The surface this nanobody covers on its target, ATP synthase subunit delta from a Holophagales bacterium, is mostly helical: a nonpolar strip edged by charged side chains. In bacteria, this subunit helps connect the enzyme's catalytic head to its membrane-embedded part. The poses and binding verdicts below were all computed, not measured. Residues are numbered sequentially along each chain.

Target sequence: MIYRYARPYAQALMGAAGSLEVAQATRDELTAFAEAMRVVPRLGRMASNPGVPPATKRAVVDEIAGMQGAGALAQRMLRLLLDNYRLVHLPAILEAIDELLDRAHGVVSATVTAAEELDEEQRARLERALEQLSGAEVRLEARVDPSLIGGFVAQFGSYRYDASVRGQLAVLESRLTTESATAAAEA

Starting nanobody sequence: QVQLQESGGGLVQPGGSLRLSCAASGRDFRIILMSWFRQAPGKEREFVAVALKTEAFNFYADSVQGRFTVSRDDAKNTVYLQMNSLKPEDTAVYYCAILVVDGSGIATVYWGQGTQVTVSA

Predicted starting complex, target first:
């Protein structure tokens, strides 16, 4: 449900920005506001509280945005989110914006779910392997799911690679050379 | 880079008062939020108060509402916490937390080193 609403807002931002430079600047300004809500979670609770008058909510949001020097597009986006009760979802919206910006810059996101936490060496090796295979800069997000028992599952662009139980980076390399939008897991 | 200087902590009897201050210094930053947190032994750090530009919009934790007052002096880049009617439960290390935006638009949270407040019978 959350990302169902996040992508339309991100797409609206990208369209309204008119350039990658403006979109990036606006994204950074929205991130600063999200950081304010992270430091003071009561801001998000105030925004979602129907007992707070709408004018008060707007005044608080406008004050914070003004103090950080947010540009007009960021301020309009914050108002739109506030009025639609989506301000608490700003972190998810920023993730969607980052995906669109990454795509425009040729950066590819990879999600790796492993049975155990990846150490720094394992993470670095996987990032290098994925970058070599894709020819693109890779942003790796790691997750832990003990139900995999061993190994990992990687989601990389349009590819999915399941190396659970017997994970090997060499198998991941060979699968990334196919044109198929979805690759079946192999044993 | 932003540097924070906290002061005003100490030992006080129940019912007493203390005033904490936290001054921010450095170059090329704008302060967005000036806030106070506290951490009692064995507990997670908890929010105490945040100062917004409009005083009527300041937020307080329920446990301190009516007893603590937060304020800010933007000319001095300083936030204050006036603590009245102190209770033993208020014993904690108090941290100043300041959210800033630098000239490149990057938002960063700076934390003070903390100041001890002890309320003992």
């Amino acid at each position: 449900m959350i990302y169902r609403y996040a992508r339309p807002y991100a797409q609206a931002l990208m369209g309204a920005a008119g350039s990658l430079e403006v979109a990036q600047a606006t994204r950074d300004e929205l991130t600063a506001f999200a950081e304010a809500m992270r430091v003071v979670p009561r801001l998000g609770r105030m925004a979602s509280n129907p007992g707070v008058p709408p004018a008060t909510k707007r005044a608080v949001v406008d004050e914070i945005a003004g103090m950080q020097g947010a540009g007009a597009l960021a301020q309009r986006m914050l108002r739109l989110l506030l009025d639609n009760y989506r301000l608490v979802h700003l972190p998810a919206i920023l993730e969607a914006i980052d995906e669109l910006l990454d795509r425009a810059h040729g950066v590819v996101s990879a999600t790796v779910t492993a049975a155990e936490e990846l150490d720094e060496e394992q993470r670095a090796r996987l990032e290098r392997a994925l970058e070599q295979l894709s020819g693109a800069e890779v942003r790796l997000e790691a997750r832990v799911d003990p139900s995999l028992i061993g190994g990992f599952v990687a989601q990389f662009g349009s590819y999915r690679y399941d190396a659970s139980v017997r994970g090997q980076l060499a198998v991941l390399e060979s699968r990334l050379t196919t044109e198929s939008a979805t690759a079946a897991a192999e044993a | 880079q932003v540097q924070l200087q906290e002061s005003g902590g100490g030992l006080v009897q129940p019912g007493g008062s203390l005033r904490l201050s936290c001054a921010a210094s450095g170059r090329d930053f704008r302060i967005i939020l000036m806030s106070w947190f506290r951490q009692a032994p064995g507990k997670e750090r908890e929010f105490v108060a945040v100062a917004l530009k409009t005083e009527a919009f300041n937020f307080y934790a329920d446990s301190v509402q009516g007893r603590f007052t937060v304020s800010r002096d933007d000319a001095k880049n300083t936030v204050y916490l006036q603590m009245n009617s102190l209770k033993p439960e208020d014993t904690a290390v108090y941290y100043c937390a300041i959210l800033v935006v630098d000239g490149s638009g990057i938002a960063t949270v700076y934390w003070g080193q903390g100041t001890q407040v002890t309320v003992s019978a």

In the starting model, three regions of the binder shared the work. In CDR1, binder Ile32 lay against target Gln68 and binder Leu33 against target Ala36, while the side chain of binder Arg30 hydrogen-bonded to the backbone of Gln68. In CDR2, Leu52 met target Ile64, Phe57 covered target Ala59, Val60 and Glu63, and Phe59 sat on target Leu43 and Met46. Binder Lys53 and Thr54 both hydrogen-bonded to target Glu63. In CDR3, Leu99, Ala107 and Val109 lined the stretch from target Ala32 to Val39. Framework residues completed the patch, including a salt bridge from binder Asp62 to target Arg42. This starting design was the first "current lead".

## Variant 1: Leu33Glu

This CDR1 mutation was predicted to be deleterious, so the current lead stayed as it was. Binder Leu33 had rested against target Ala36, a small nonpolar residue. With Glu there, the model no longer settled on a definite placement for the nanobody, so no new contact can be trusted. A likely reason is that a negative charge is a poor replacement for a greasy side chain beside an alanine.

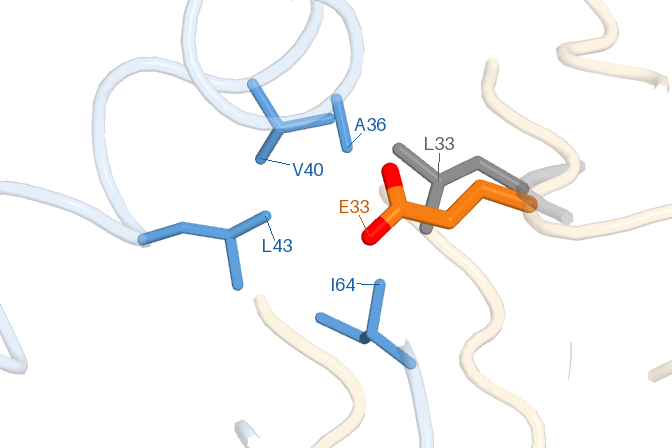
Close-up of Leu33Glu laid onto the earlier design's pose, with the old side chain in gray, the new one in orange and target residues Ala36, Val40, Leu43 and Ile64 in blue. Each close-up shows one of several predicted models, with close polar atoms joined by dashes; the description keeps to bonds found in a majority of the models.

## Variant 2: Phe57Val

Computed binding went down with this CDR2 mutation, and Phe57 was kept. In the current lead, the Phe ring covered target Ala59, Val60 and Glu63. Val is also nonpolar but much smaller, and the variant gave no dependable pose. The loss of size is the probable problem, since the nonpolar character was retained.

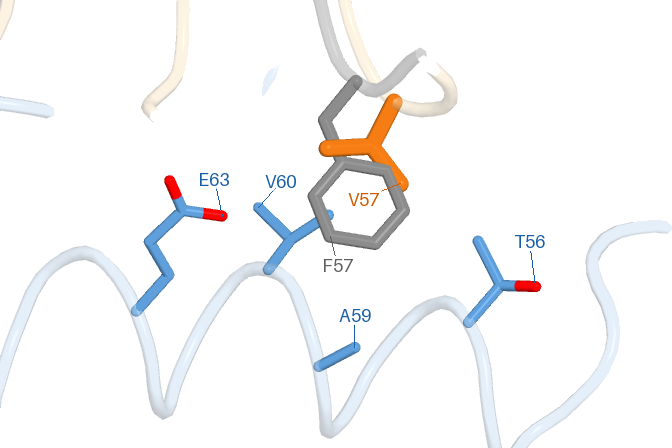
Close-up of Phe57Val with target residues Thr56, Ala59, Val60 and Glu63.

## Variant 3: Ile32Gln/Ala107Met

Together, these mutations in CDR1 and CDR3 were predicted to be deleterious, and neither was carried forward. Binder Ile32 had been in contact with target Gln68, and binder Ala107 with target Ala32. Neither contact could be placed with confidence afterwards. The polar Gln may have weakened the nonpolar contact in CDR1, or the longer Met may have crowded the spot beside Ala32; the pair cannot tell us which mattered.

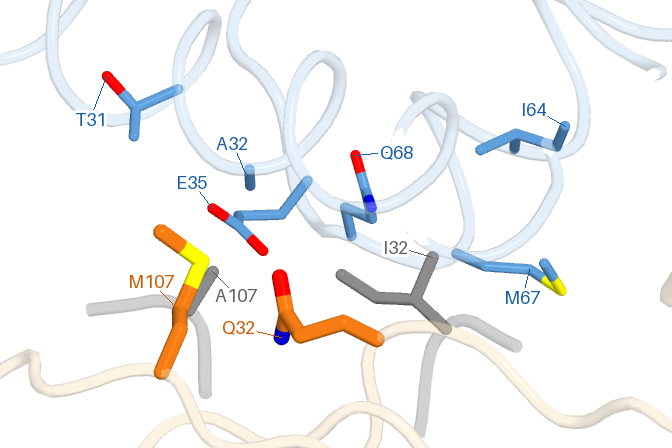
Close-up of Ile32Gln/Ala107Met with target residues Thr31, Ala32, Glu35, Ile64, Met67 and Gln68.

## Variant 4: Leu52Lys/Val109Lys

Here two nonpolar binder residues became lysines, one in CDR2 and one in CDR3, and the variant was predicted to be deleterious. The current lead was unchanged. Leu52 had sat on target Ile64, and Val109 on target Glu35 and Val39. Glu35 might seem to invite a positive charge, yet the model lost its grip on the binding pose. Placing charge against Ile64 and Val39 probably cost more than any attraction to Glu35 returned, though the two lysines were never separated.

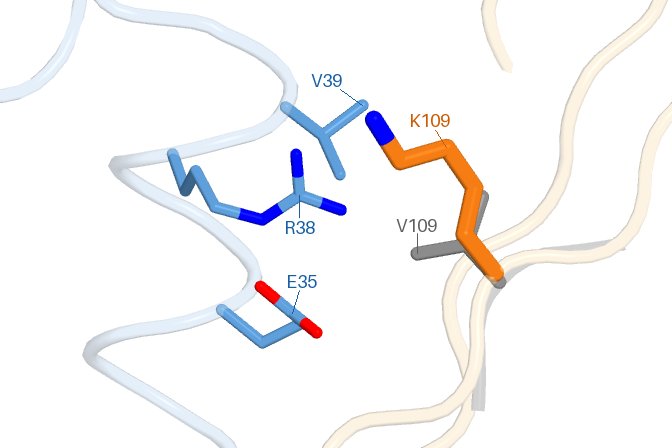
Close-up of Val109Lys laid onto the earlier design's pose, with target residues Glu35, Arg38 and Val39.

## Variant 5: Leu52Ile/Val101Ile

Gentle as this pair looks, it was predicted to be deleterious and was not kept. Leu52 had its contact with target Ile64, whereas Val101, in CDR3, only grazed target Ala32 and Gln68. Both replacements are nonpolar, but no reliable pose came back. Polarity cannot be the explanation; a small change of side-chain shape may be, at either position or both.

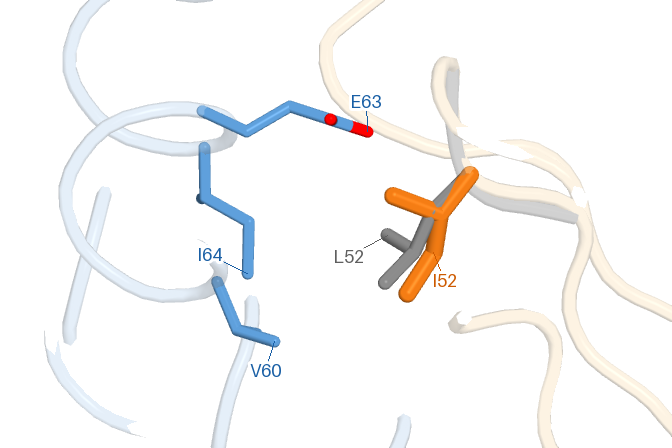
Close-up of Leu52Ile laid onto the earlier design's pose, with target residues Val60, Glu63 and Ile64.

## Variant 6: Val101Trp/Ala107Val

Computed binding went down again when these two CDR3 residues were enlarged together, so the starting design remained the current lead. Val101 had made only marginal contact with target Ala32 and Gln68, and Ala107 had sat directly on Ala32. The variant had no trustworthy pose. Added bulk facing the same small target residue is a plausible cause, but the large Trp and the modest Val cannot be judged apart.

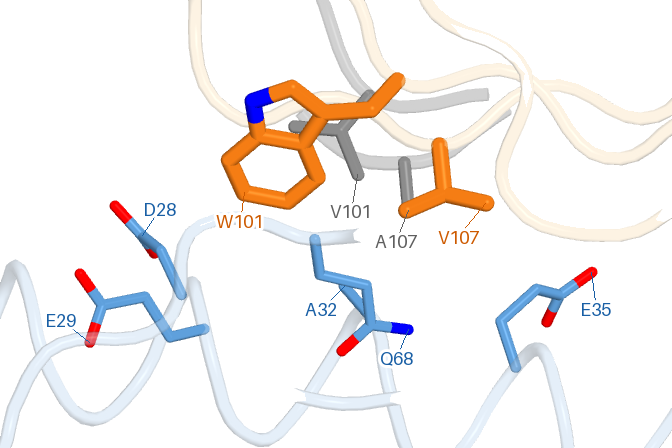
Close-up of Val101Trp/Ala107Val with target residues Asp28, Glu29, Ala32, Glu35 and Gln68.

## Variant 7: Phe57His

This second test of binder position 57 was also predicted to be deleterious, and Phe57 stayed. The ring had been covering target Ala59, Val60 and Glu63, and those contacts were no longer confidently modelled. His keeps an aromatic ring, but a smaller and more polar one. Alongside the Val result, this suggests that the site rewards a ring that is both large and nonpolar.

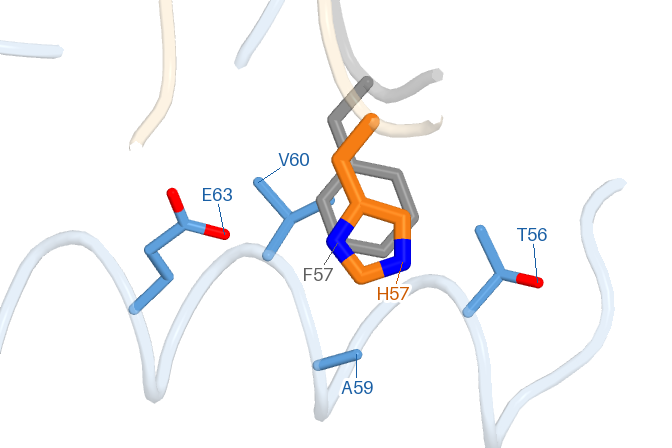
Close-up of Phe57His with target residues Thr56, Ala59, Val60 and Glu63.

## Variant 8: Leu52Met/Phe59Met

This CDR2 pair was predicted to be strongly beneficial, and both mutations entered the current lead. Binder residue 52 kept its contact with target Ile64 and added Glu63. Residue 59 kept target Leu43 and Met46 and added Arg42. Met is long, flexible and nonpolar, which may let it follow this uneven surface more closely. Since the two changes came together, the gain belongs to the pair.

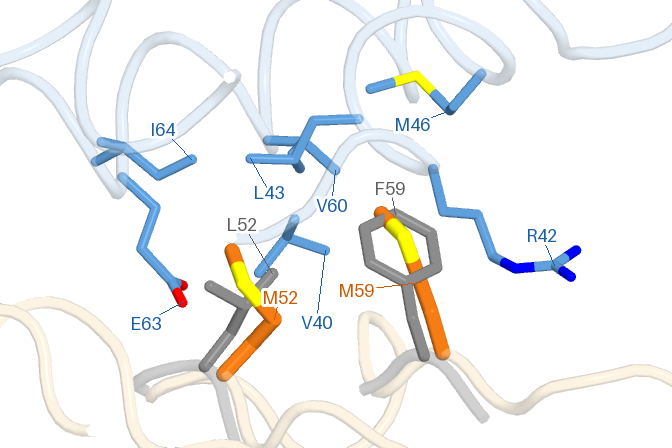
Close-up of Leu52Met/Phe59Met with target residues Val40, Arg42, Leu43, Met46, Val60, Glu63 and Ile64.

## Variant 9: Ile32Lys

Tested alone on the new lead, this CDR1 mutation was predicted to be strongly deleterious and was dropped. Binder Ile32 was by then touching target Met67 as well as Gln68. With Lys, the model could not place the interface reliably. The likely reason is the swap of a compact nonpolar side chain for a charged one next to Met67.

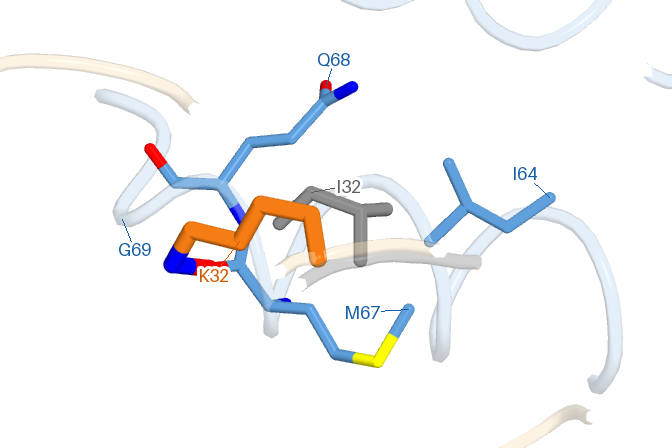
Close-up of Ile32Lys with target residues Ile64, Met67, Gln68 and Gly69.

## Variant 10: Ile31Tyr/Val109Asp

Computed binding went down sharply for this pair, and the current lead held. Ile31, in CDR1, had only brushed target Met67, while Val109, in CDR3, sat on target Val39. Neither new residue had a dependable position. Asp109 is the easier one to suspect, because it sets a negative charge against a valine and near target Glu35, but Tyr31 was not tested separately.

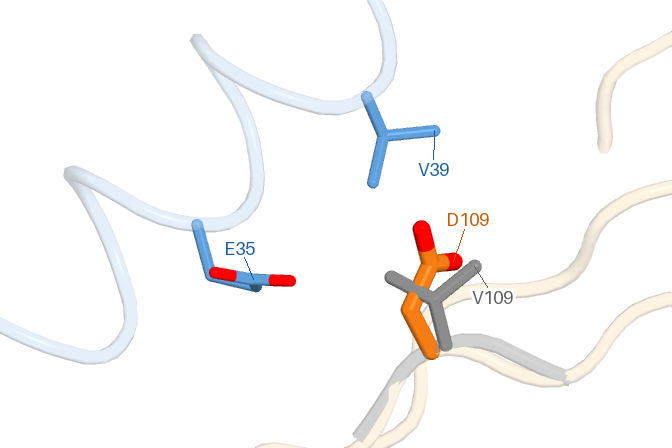
Close-up of Val109Asp laid onto the earlier design's pose, with target residues Glu35 and Val39.

## Variant 11: Lys53Asn

This single CDR2 mutation was predicted to be strongly deleterious, so Lys53 was retained. In the current lead, the backbone of Lys53 hydrogen-bonded to target Glu63, and its side chain lay along Glu63 and Met67. Asn left no confident pose. It is shorter and uncharged, so it probably offers less to both the acidic Glu63 and the nonpolar Met67.

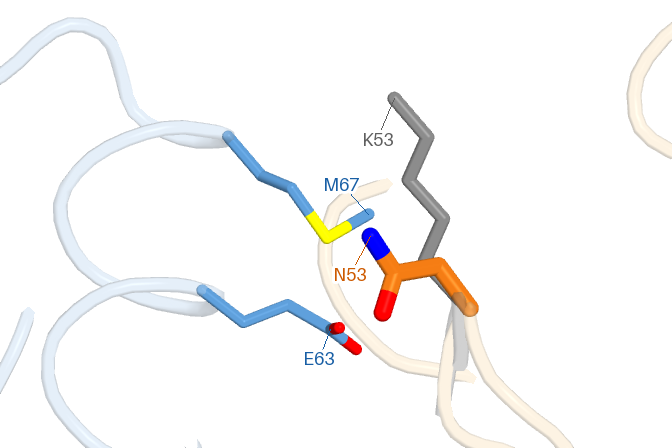
Close-up of Lys53Asn laid onto the earlier design's pose, with target residues Glu63 and Met67.

## Variant 12: Lys53Arg

At the same position, Arg was predicted to be neutral, and the current lead kept its Lys. Every contact survived: the backbone hydrogen bond to target Glu63, and the side chain against Glu63 and Met67. Arg, like Lys, is long and positively charged, which probably explains why the two were interchangeable here when Asn was not.

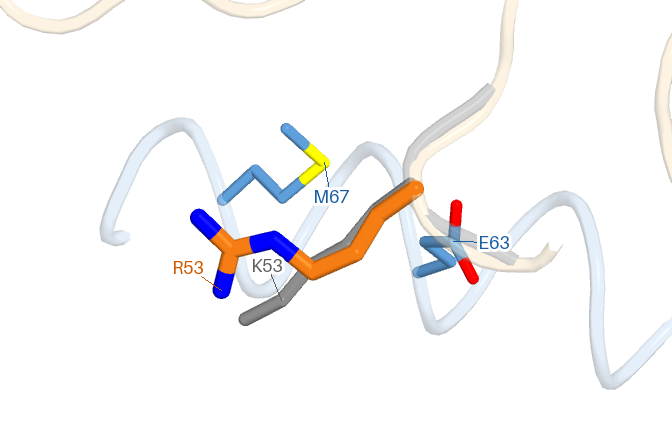
Close-up of Lys53Arg with target residues Glu63 and Met67.

## Variant 13: Phe57Tyr/Leu99Arg

This pair, one mutation in CDR2 and one in CDR3, was predicted to be strongly deleterious and went no further. Phe57 had covered target Ala59, Val60 and Glu63, and Leu99 had lain against target Glu35 and Ala36. Both sets of contacts lost their confident placement. Arg99 brings charge to a spot partly lined by Ala36, while Tyr57 adds only a hydroxyl to the ring; the first looks more disruptive, but that is a guess without the single mutations.

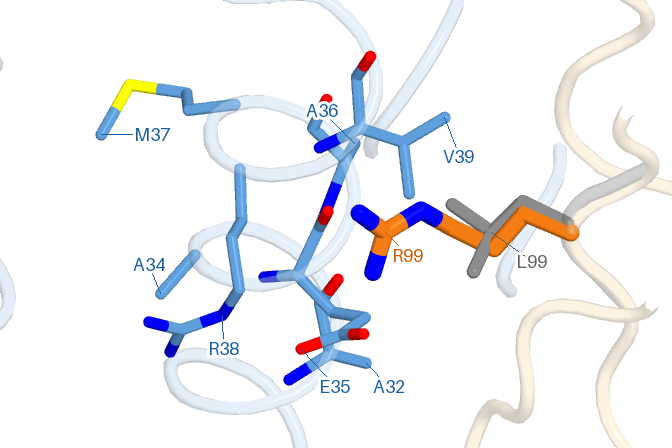
Close-up of Leu99Arg laid onto the earlier design's pose, with target residues Ala32, Ala34, Glu35, Ala36, Met37, Arg38 and Val39.

## Variant 14: Asp102Arg

This CDR3 mutation was predicted to be beneficial, and Arg102 joined the two Met residues in the current lead. The contacts do not explain it. Neither Asp102 nor Arg102 had a steady target contact, and the one recorded change was a loss, with binder Ile32 no longer touching target Met67. The mutation reverses a charge, but how that might help cannot be read from the interface.

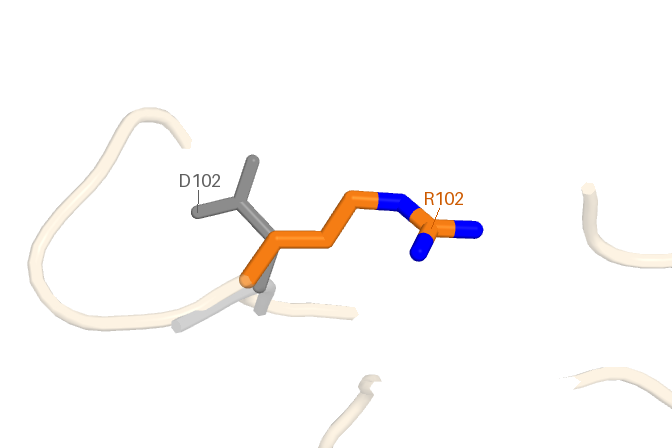
Close-up of Asp102Arg, where no target residue is close enough to be drawn.

## Variant 15: Asn58Ser/Val109Leu

Computed binding went up for this pair, and both mutations were carried forward. Residue 58, in CDR2, had no steady target contact before or after. Residue 109 stayed on target Val39, and binder Leu33 now reached Val39 too, while Lys53 gave up its contact with target Met67. The larger nonpolar Leu may fill the space around Val39 better, although a contribution from Ser58 cannot be excluded.

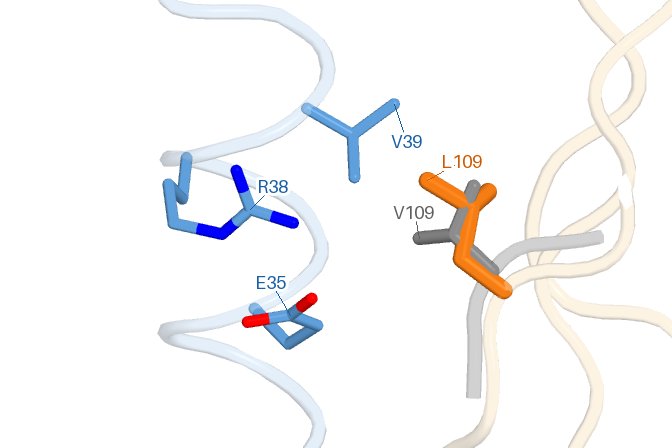
Close-up of Val109Leu with target residues Glu35, Arg38 and Val39.

## Variant 16: Ser104His/Ala107Arg

These two CDR3 mutations together were predicted to be strongly deleterious, and the current lead was left alone. This time a pose was still modelled. Arg107 kept target Ala32 and Glu35 and added Thr31, and binder Arg30 gained a hydrogen bond to the backbone of target Met67. However, Ser104 lost its faint touch on target Asp28, and binder Leu33 and Phe37 both came away from target Val39. Losing that nonpolar cluster may have outweighed the gains, whichever mutation caused it.

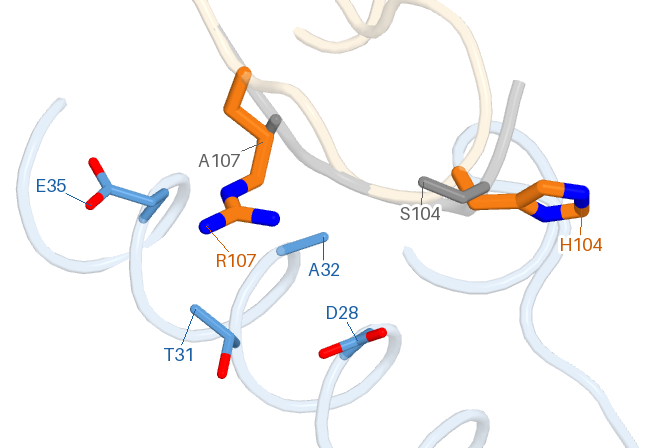
Close-up of Ser104His/Ala107Arg with target residues Asp28, Thr31, Ala32 and Glu35.

## Where it ended, and what this target wants

The overall best was the variant 15 design, carrying Leu52Met, Asn58Ser, Phe59Met, Asp102Arg and Val109Leu. It was predicted to be far better than the start, with a confidently modelled interface.

Final nanobody sequence: QVQLQESGGGLVQPGGSLRLSCAASGRDFRIILMSWFRQAPGKEREFVAVAMKTEAFSMYADSVQGRFTVSRDDAKNTVYLQMNSLKPEDTAVYYCAILVVRGSGIATLYWGQGTQVTVSA

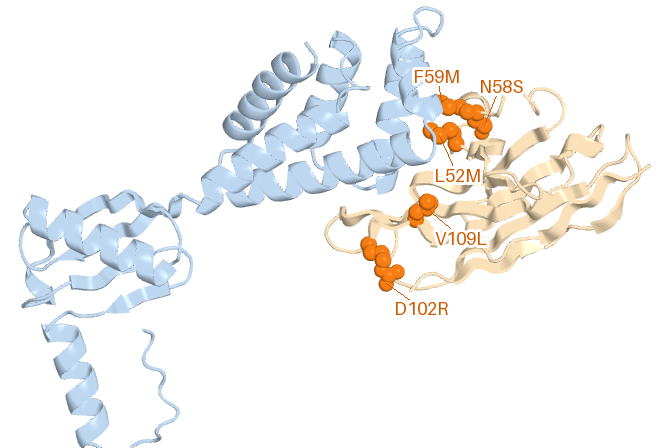
The whole final complex, with the target in pale blue, the binder in pale orange and the side chains that differ from the start as orange spheres.

The predictions favor a nonpolar core. Around target Ala36 and Val39, they favor Leu at binder position 33, where Glu alone was harmful, and a nonpolar residue at 109, where Leu was in a winning pair and Lys and Asp were in losing ones. Position 32 also looks best nonpolar: Lys failed alone, and Gln failed alongside another change.

In CDR2, Phe57 is the clearest aromatic requirement, facing target Ala59 and Val60. Val and His each failed there alone, while Tyr was tested only beside Leu99Arg. Met at 52 and 59 is favored as a pair over target Ile64, Leu43 and Met46. Position 53, beside target Glu63, favors a long, positively charged side chain, with Lys and Arg equivalent and Asn harmful.

Opposite target Ala32, keeping Ala107 small is the cautious choice: Met, Val and Arg all appeared in losing variants, though never alone. Binder Thr54 and Asp62, which engage target Glu63 and Arg42, were never varied, so they are best kept without claiming they are essential. Above all, the predictions warn against putting charge into the nonpolar strip, and against assuming that extra contacts at one residue will make up for those lost around Val39.